Reshaping a nanobody against Pseudomonas alcaligenes antibiotic biosynthesis monooxygenase

The target monooxygenase: MPQAIVGLVSCQAMRNQAATLEQRLVELQQRILTDAACQGCELLRQGEVWQLRGLWVSRQALEANLRLPHLQEMLGRLLGEGLVQRLELYQEASGFSRSSGG

The starting nanobody: QVQLVESGGGLVQAGASLRLSCAASGSLVSDDGISFGWYRQAPGKQRELVAAIEEESGSTNYADSVKGRFTISRDRAKNMVYLQMNSLKPEDTAVYYCNFSNVGPTYIYWSWGQGTQVTVSS

The site centres on a target strand, Q85 to Q91, and a nearby helix carrying L79. The binder's CDR3 loop runs alongside this strand: its I108 and W110, followed by framework W112, make backbone hydrogen bonds with target L89, L87 and Q85. Numbering is sequential along each chain and follows no antibody scheme. All structures and binding outcomes here are computed rather than measured.

What do T106E, Y107S, I108L and Y109W do together in CDR3? The mutant is predicted to bind more weakly than the start, which remains the running best. Originally Y107 hydrogen-bonds to target E88 and lies against Y90, while Y109 rests on target R86 and E88. The mutant cannot be placed reliably, perhaps because both tyrosines are gone.

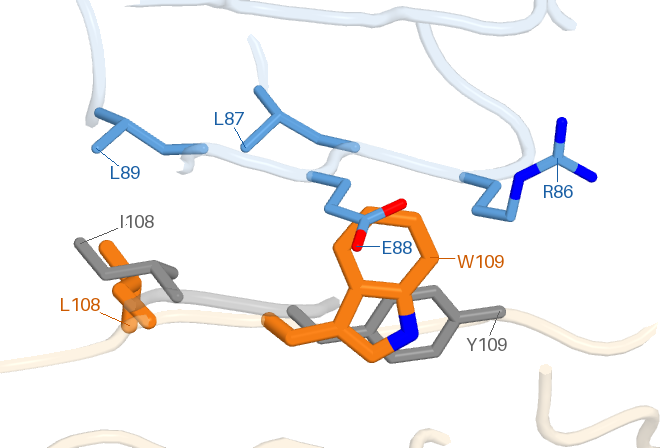
Y109W and I108L overlaid on the earlier pose near target R86 to L89, with old side chains gray, new ones orange and target residues blue. Throughout, dashed lines are the polar contacts of just the one model drawn; only those that persist from model to model count as bonds in the text.

How do Y107A and I108H fare? The modelled interaction gets weaker, and no dependable pose emerges. Alanine lacks the ring and hydroxyl that meet target E88, and histidine brings polarity to a position facing the target's greasy L89.

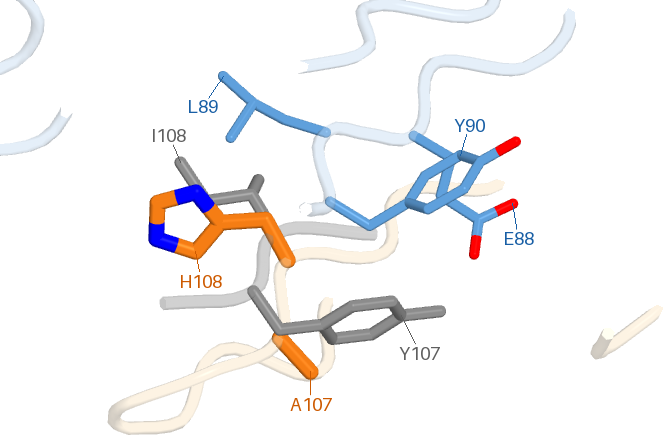
I108H and Y107A superimposed beside target E88, L89 and Y90.

What follows from E54D in CDR2 and N102L in CDR3? This mutant is predicted to bind far more tightly and becomes the running best. Neither position touches the target steadily, before or after. Elsewhere, binder Q46 and W110 gain packing against target G80 and L87 respectively, while binder S111 eases off target R86. The effect may be indirect, through loop shape.

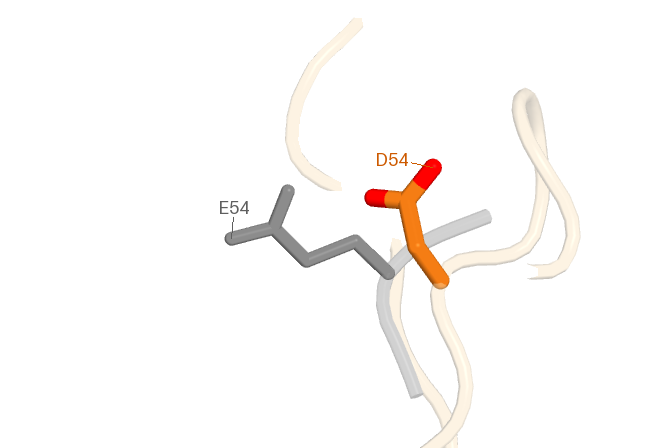
E54D, with no target residue near enough to draw.

What about Y107V with S111A? The pair comes out far behind in the prediction. Valine still lies against target E88 and Y90 but loses the hydrogen bond to E88, while alanine, like serine, only grazes target Q85 and R86. Losing the tyrosine is the likelier cause.

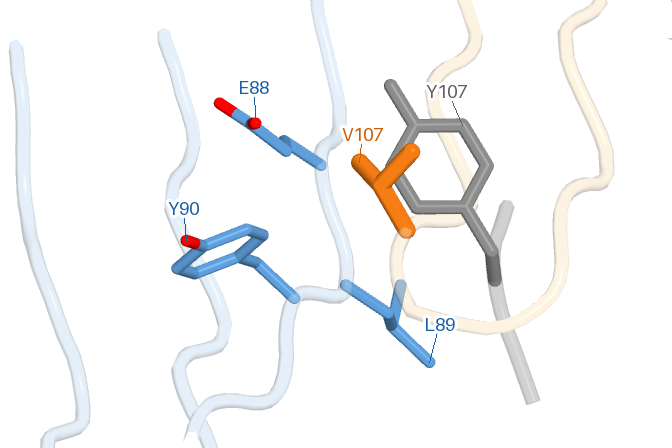
Y107V beside target E88, L89 and Y90.

How does the binder respond to T106Y and W110S? They are expected to hurt badly, and the mutant has no trustworthy placement. T106 only skims the target, whereas W110 presses on target L87. Either new bulk at 106 or a polar side chain at 110 could be responsible.

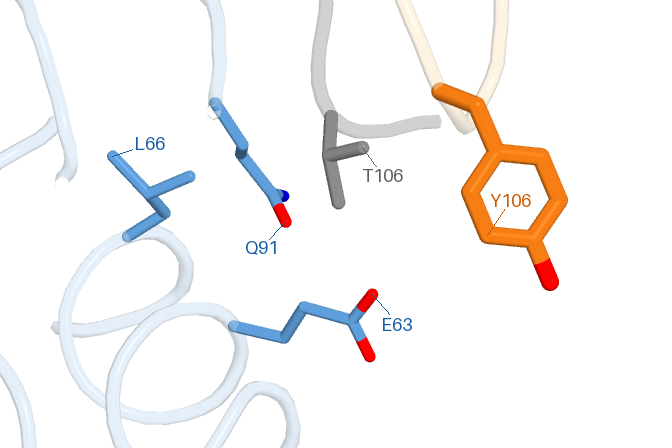
T106Y overlaid on the earlier pose near target E63, L66 and Q91.

What happens with Y107F and Y109M? Predicted binding is much weaker, with no reliable pose. Phenylalanine keeps the ring but has no hydroxyl to offer target E88, and methionine removes the flat surface resting on target R86 and E88.

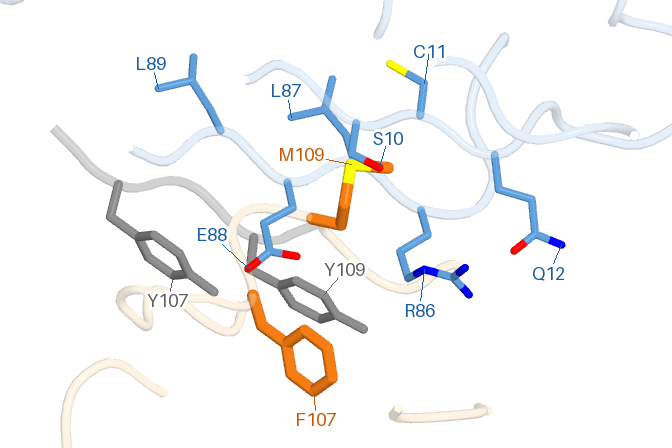
Y107F and Y109M superimposed near target S10 to Q12 and R86 to L89.

Where do S101R and W110D, both in CDR3, leave the design? It falls far behind in the prediction and cannot be positioned with confidence. S101 has no lasting contact to lose, but aspartate at 110 would put a charge against target L87, probably a costly substitute for tryptophan.

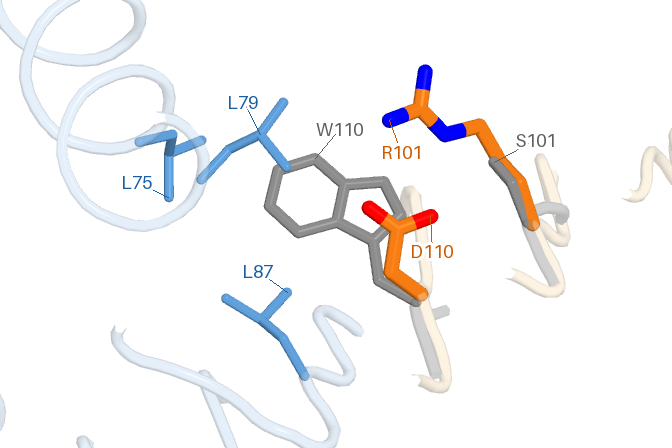
W110D and S101R superimposed near target L75, L79 and L87.

What comes of Y107V, I108L, Y109H and S111R? The modelled interaction gets far weaker, and its geometry is uncertain. Both tyrosines that cover target E88 disappear, and the new arginine may repel target R86.

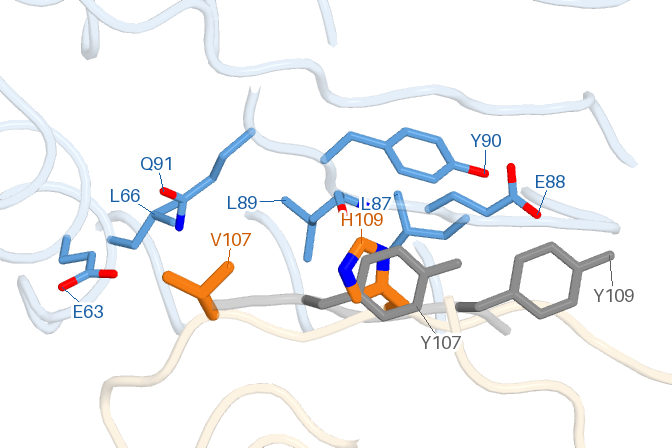
Y109H and Y107V with target E63, L66 and L87 to Q91.

What is the effect of S30G in CDR1 and G104Q in CDR3? They are predicted to improve binding, and both join the running best. Neither the old residues nor the new consistently reach the target, so direct contacts leave the gain unexplained.

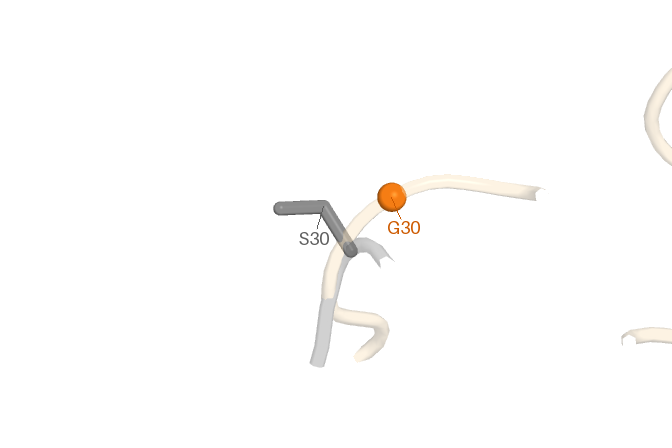
S30G, with no target residue within drawing range.

What do I108V and Y109M bring? The mutant is predicted to bind more weakly. The shorter valine keeps the backbone bond to target L89 but no longer nestles against it. Methionine still covers target R86 and E88, yet lacks the hydrogen bond that Y109 now makes to R86. Either loss could matter.

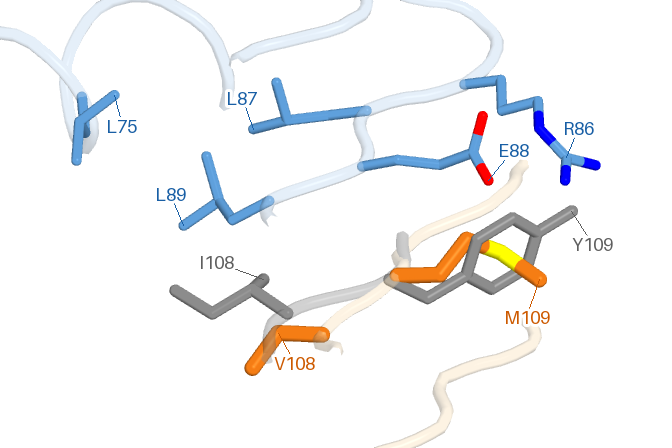
Y109M and I108V beside target L75 and R86 to L89.

How does I108W with W110Y compare? Predicted binding is about level, so the running best stands. Tryptophan at 108 keeps target L89 and reaches L75, which position 110 gives up while still touching target L79 and L87. The two positions appear to share one hydrophobic patch.

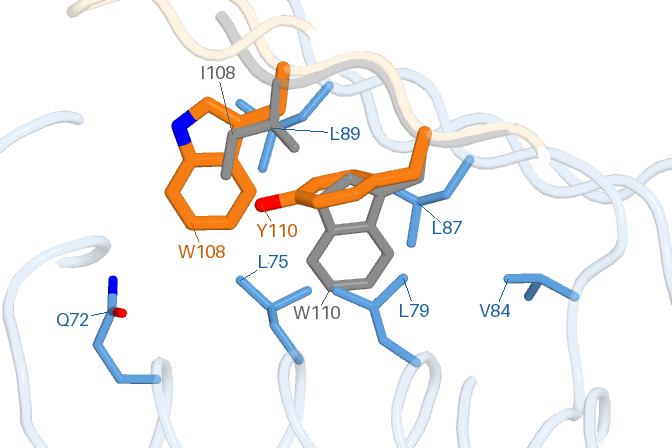
W110Y and I108W among target Q72, L75, L79, V84, L87 and L89.

What results from S101R, I108F, W110A and S111L? The modelled interaction gets stronger, and all four replacements enter the running best. Phenylalanine spans target L87 and L89, where isoleucine covered only L89, and leucine leans on target R86, which serine merely brushed. Alanine gives up tryptophan's packing against target L75, L79 and L87 but keeps the backbone bond, while arginine just reaches target L79. The gains at 108 and 111 may outweigh the loss at 110, though this mutant cannot separate them.

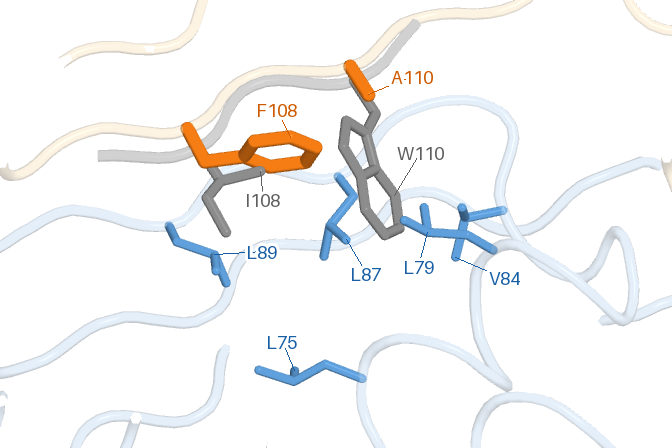
W110A and I108F among target L75, L79, V84, L87 and L89.

How do R101L, F108M, Y109F and L111F turn out? They are predicted to impair binding severely, leaving the pose unresolved. Three of them alter side chains that rest on the target strand from R86 to L89. Every newcomer is hydrophobic, which suggests that shape matters as well as greasiness.

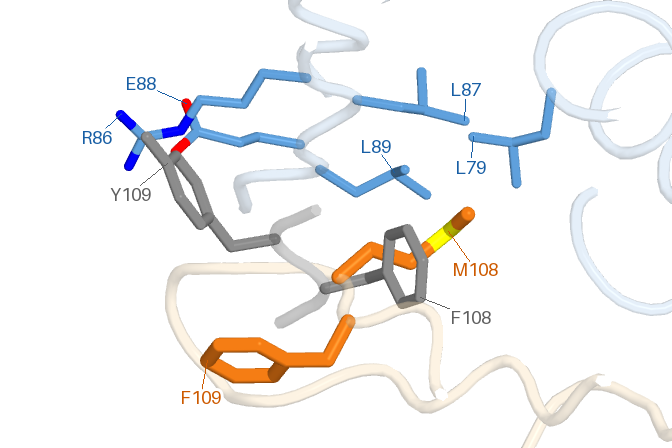
F108M and Y109F with target L79 and R86 to L89.

What if the replacements are Y107N and F108N? The mutant is predicted to bind far more weakly and finds no convincing placement. Small, polar asparagines probably cannot stand in for the rings that cover target L87 to Y90.

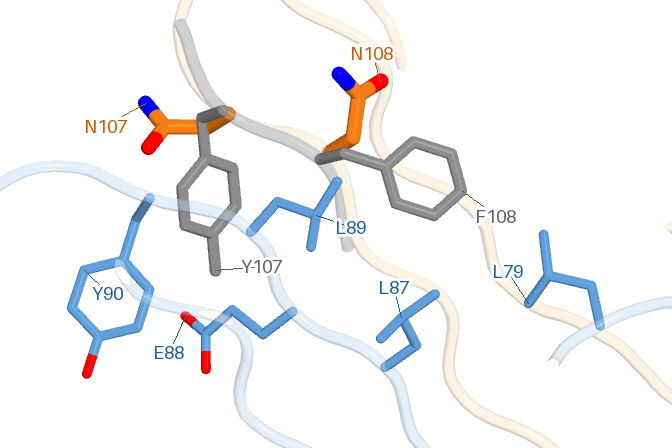
Y107N and F108N overlaid on the earlier pose near target L79 and L87 to Y90.

Where does T106S with A110F land? It comes out far behind in the prediction. Serine adds hydrogen bonds to target E63 and Q91, and phenylalanine meets target L79 as binder W112 loses its hold there. A large ring may crowd the space beside binder F108 and W112, but the contacts alone do not explain so large a drop.

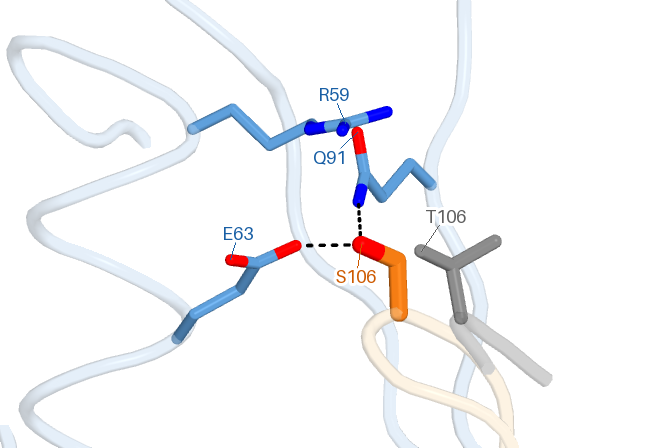
T106S near target R59, E63 and Q91.

What do D31Y and F36I in CDR1 do alongside T106G and L111S? The modelled interaction is essentially unchanged, and none is kept. The CDR1 positions stay clear of the interface, and glycine, like threonine, only skims the target. Serine loses leucine's packing against target R86, but binder Q1 settles there, possibly compensating.

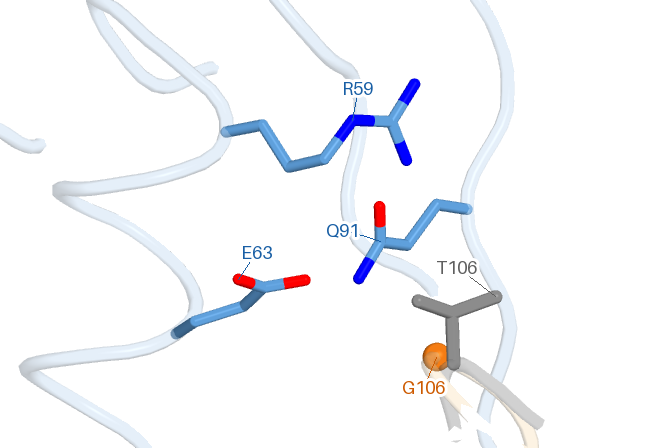
T106G near target R59, E63 and Q91.

How about T106R, F108E, Y109V and A110S? Together they are expected to hurt greatly, and the binder adopts a different pose. Glutamate leaves target L89 to form a salt bridge with R86 and backbone bonds with Q85 and L87. Valine now faces target L79 and L87, and serine pairs with target L87 and L89. The loop has slipped along the strand, and the salt bridge apparently does not repay the lost aromatic packing.

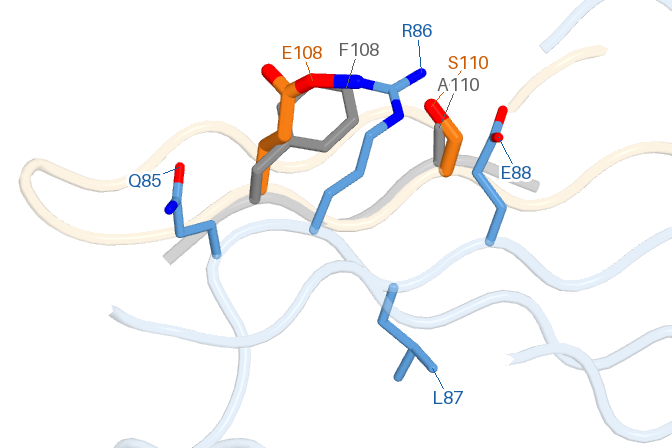
F108E and A110S beside target Q85 to E88, with the old binder overlaid on the new pose.

What follows from Y107E and L111I? Predicted binding is far weaker, and the placement is unreliable. Glutamate would face target E88 with a like charge where tyrosine offered a hydrogen bond. That seems a likelier cause than the modest change of shape beside target R86.

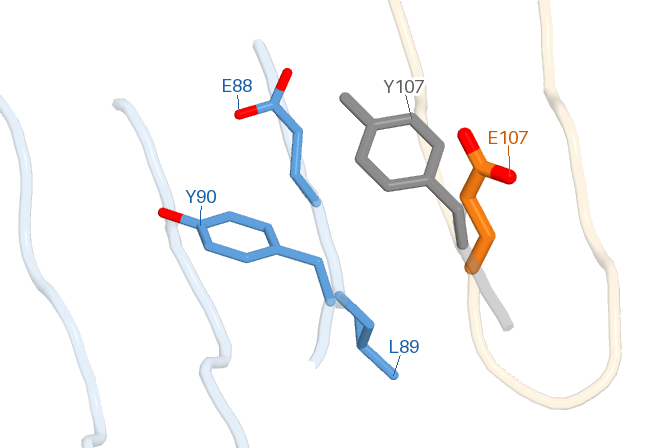
Y107E beside target E88, L89 and Y90.

What happens when F108I and L111S restore two starting residues? The modelled interaction gets weaker. Isoleucine holds target L89 but lets go of L87, and serine scarcely reaches target R86. Because L111S was tolerated in an earlier combination, losing phenylalanine may be the larger cost.

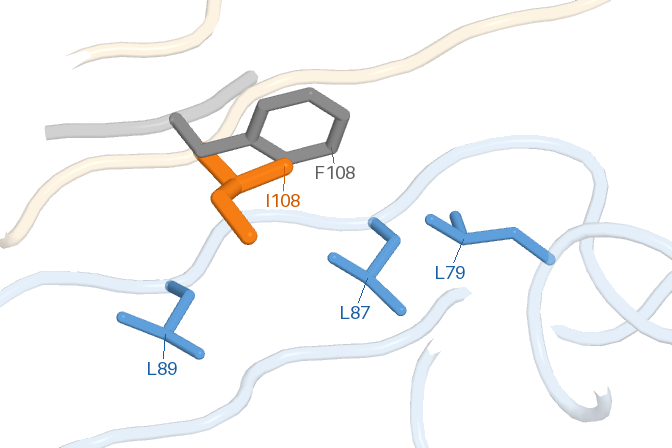
F108I beside target L79, L87 and L89.

The overall best carries S30G, E54D, S101R, N102L, G104Q, I108F, W110A and S111L. It is predicted to bind far more tightly than the start, through a confidently modelled interface.

Its sequence: QVQLVESGGGLVQAGASLRLSCAASGSLVGDDGISFGWYRQAPGKQRELVAAIDEESGSTNYADSVKGRFTISRDRAKNMVYLQMNSLKPEDTAVYYCNFRLVQPTYFYALWGQGTQVTVSS

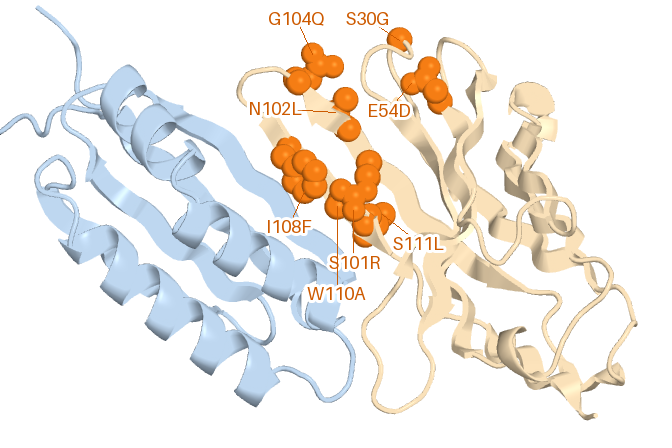
The final complex, with the target pale blue, the binder pale orange and side chains that differ from the start as orange spheres.

What, then, does this target want from a binder? The predictions favor a strand whose backbone at 108, 110 and 112 pairs with target L89, L87 and Q85. On one face, they favor tyrosine at 107, hydrogen-bonded to target E88, and tyrosine at 109 over target R86 and E88; leucine at 111 suits R86 but seems less essential. On the other, they favor hydrophobic cover for the target's leucines, best supplied here by phenylalanine at 108 with a small alanine at 110 and framework W112 against target L79. Binder Q46, R47, Y97 and Q114 add framework contacts, and replacements away from the interface can also help. The predictions disfavor mutants that lose either tyrosine, put charged or small polar residues at 108 or 110, or shift the strand pairing.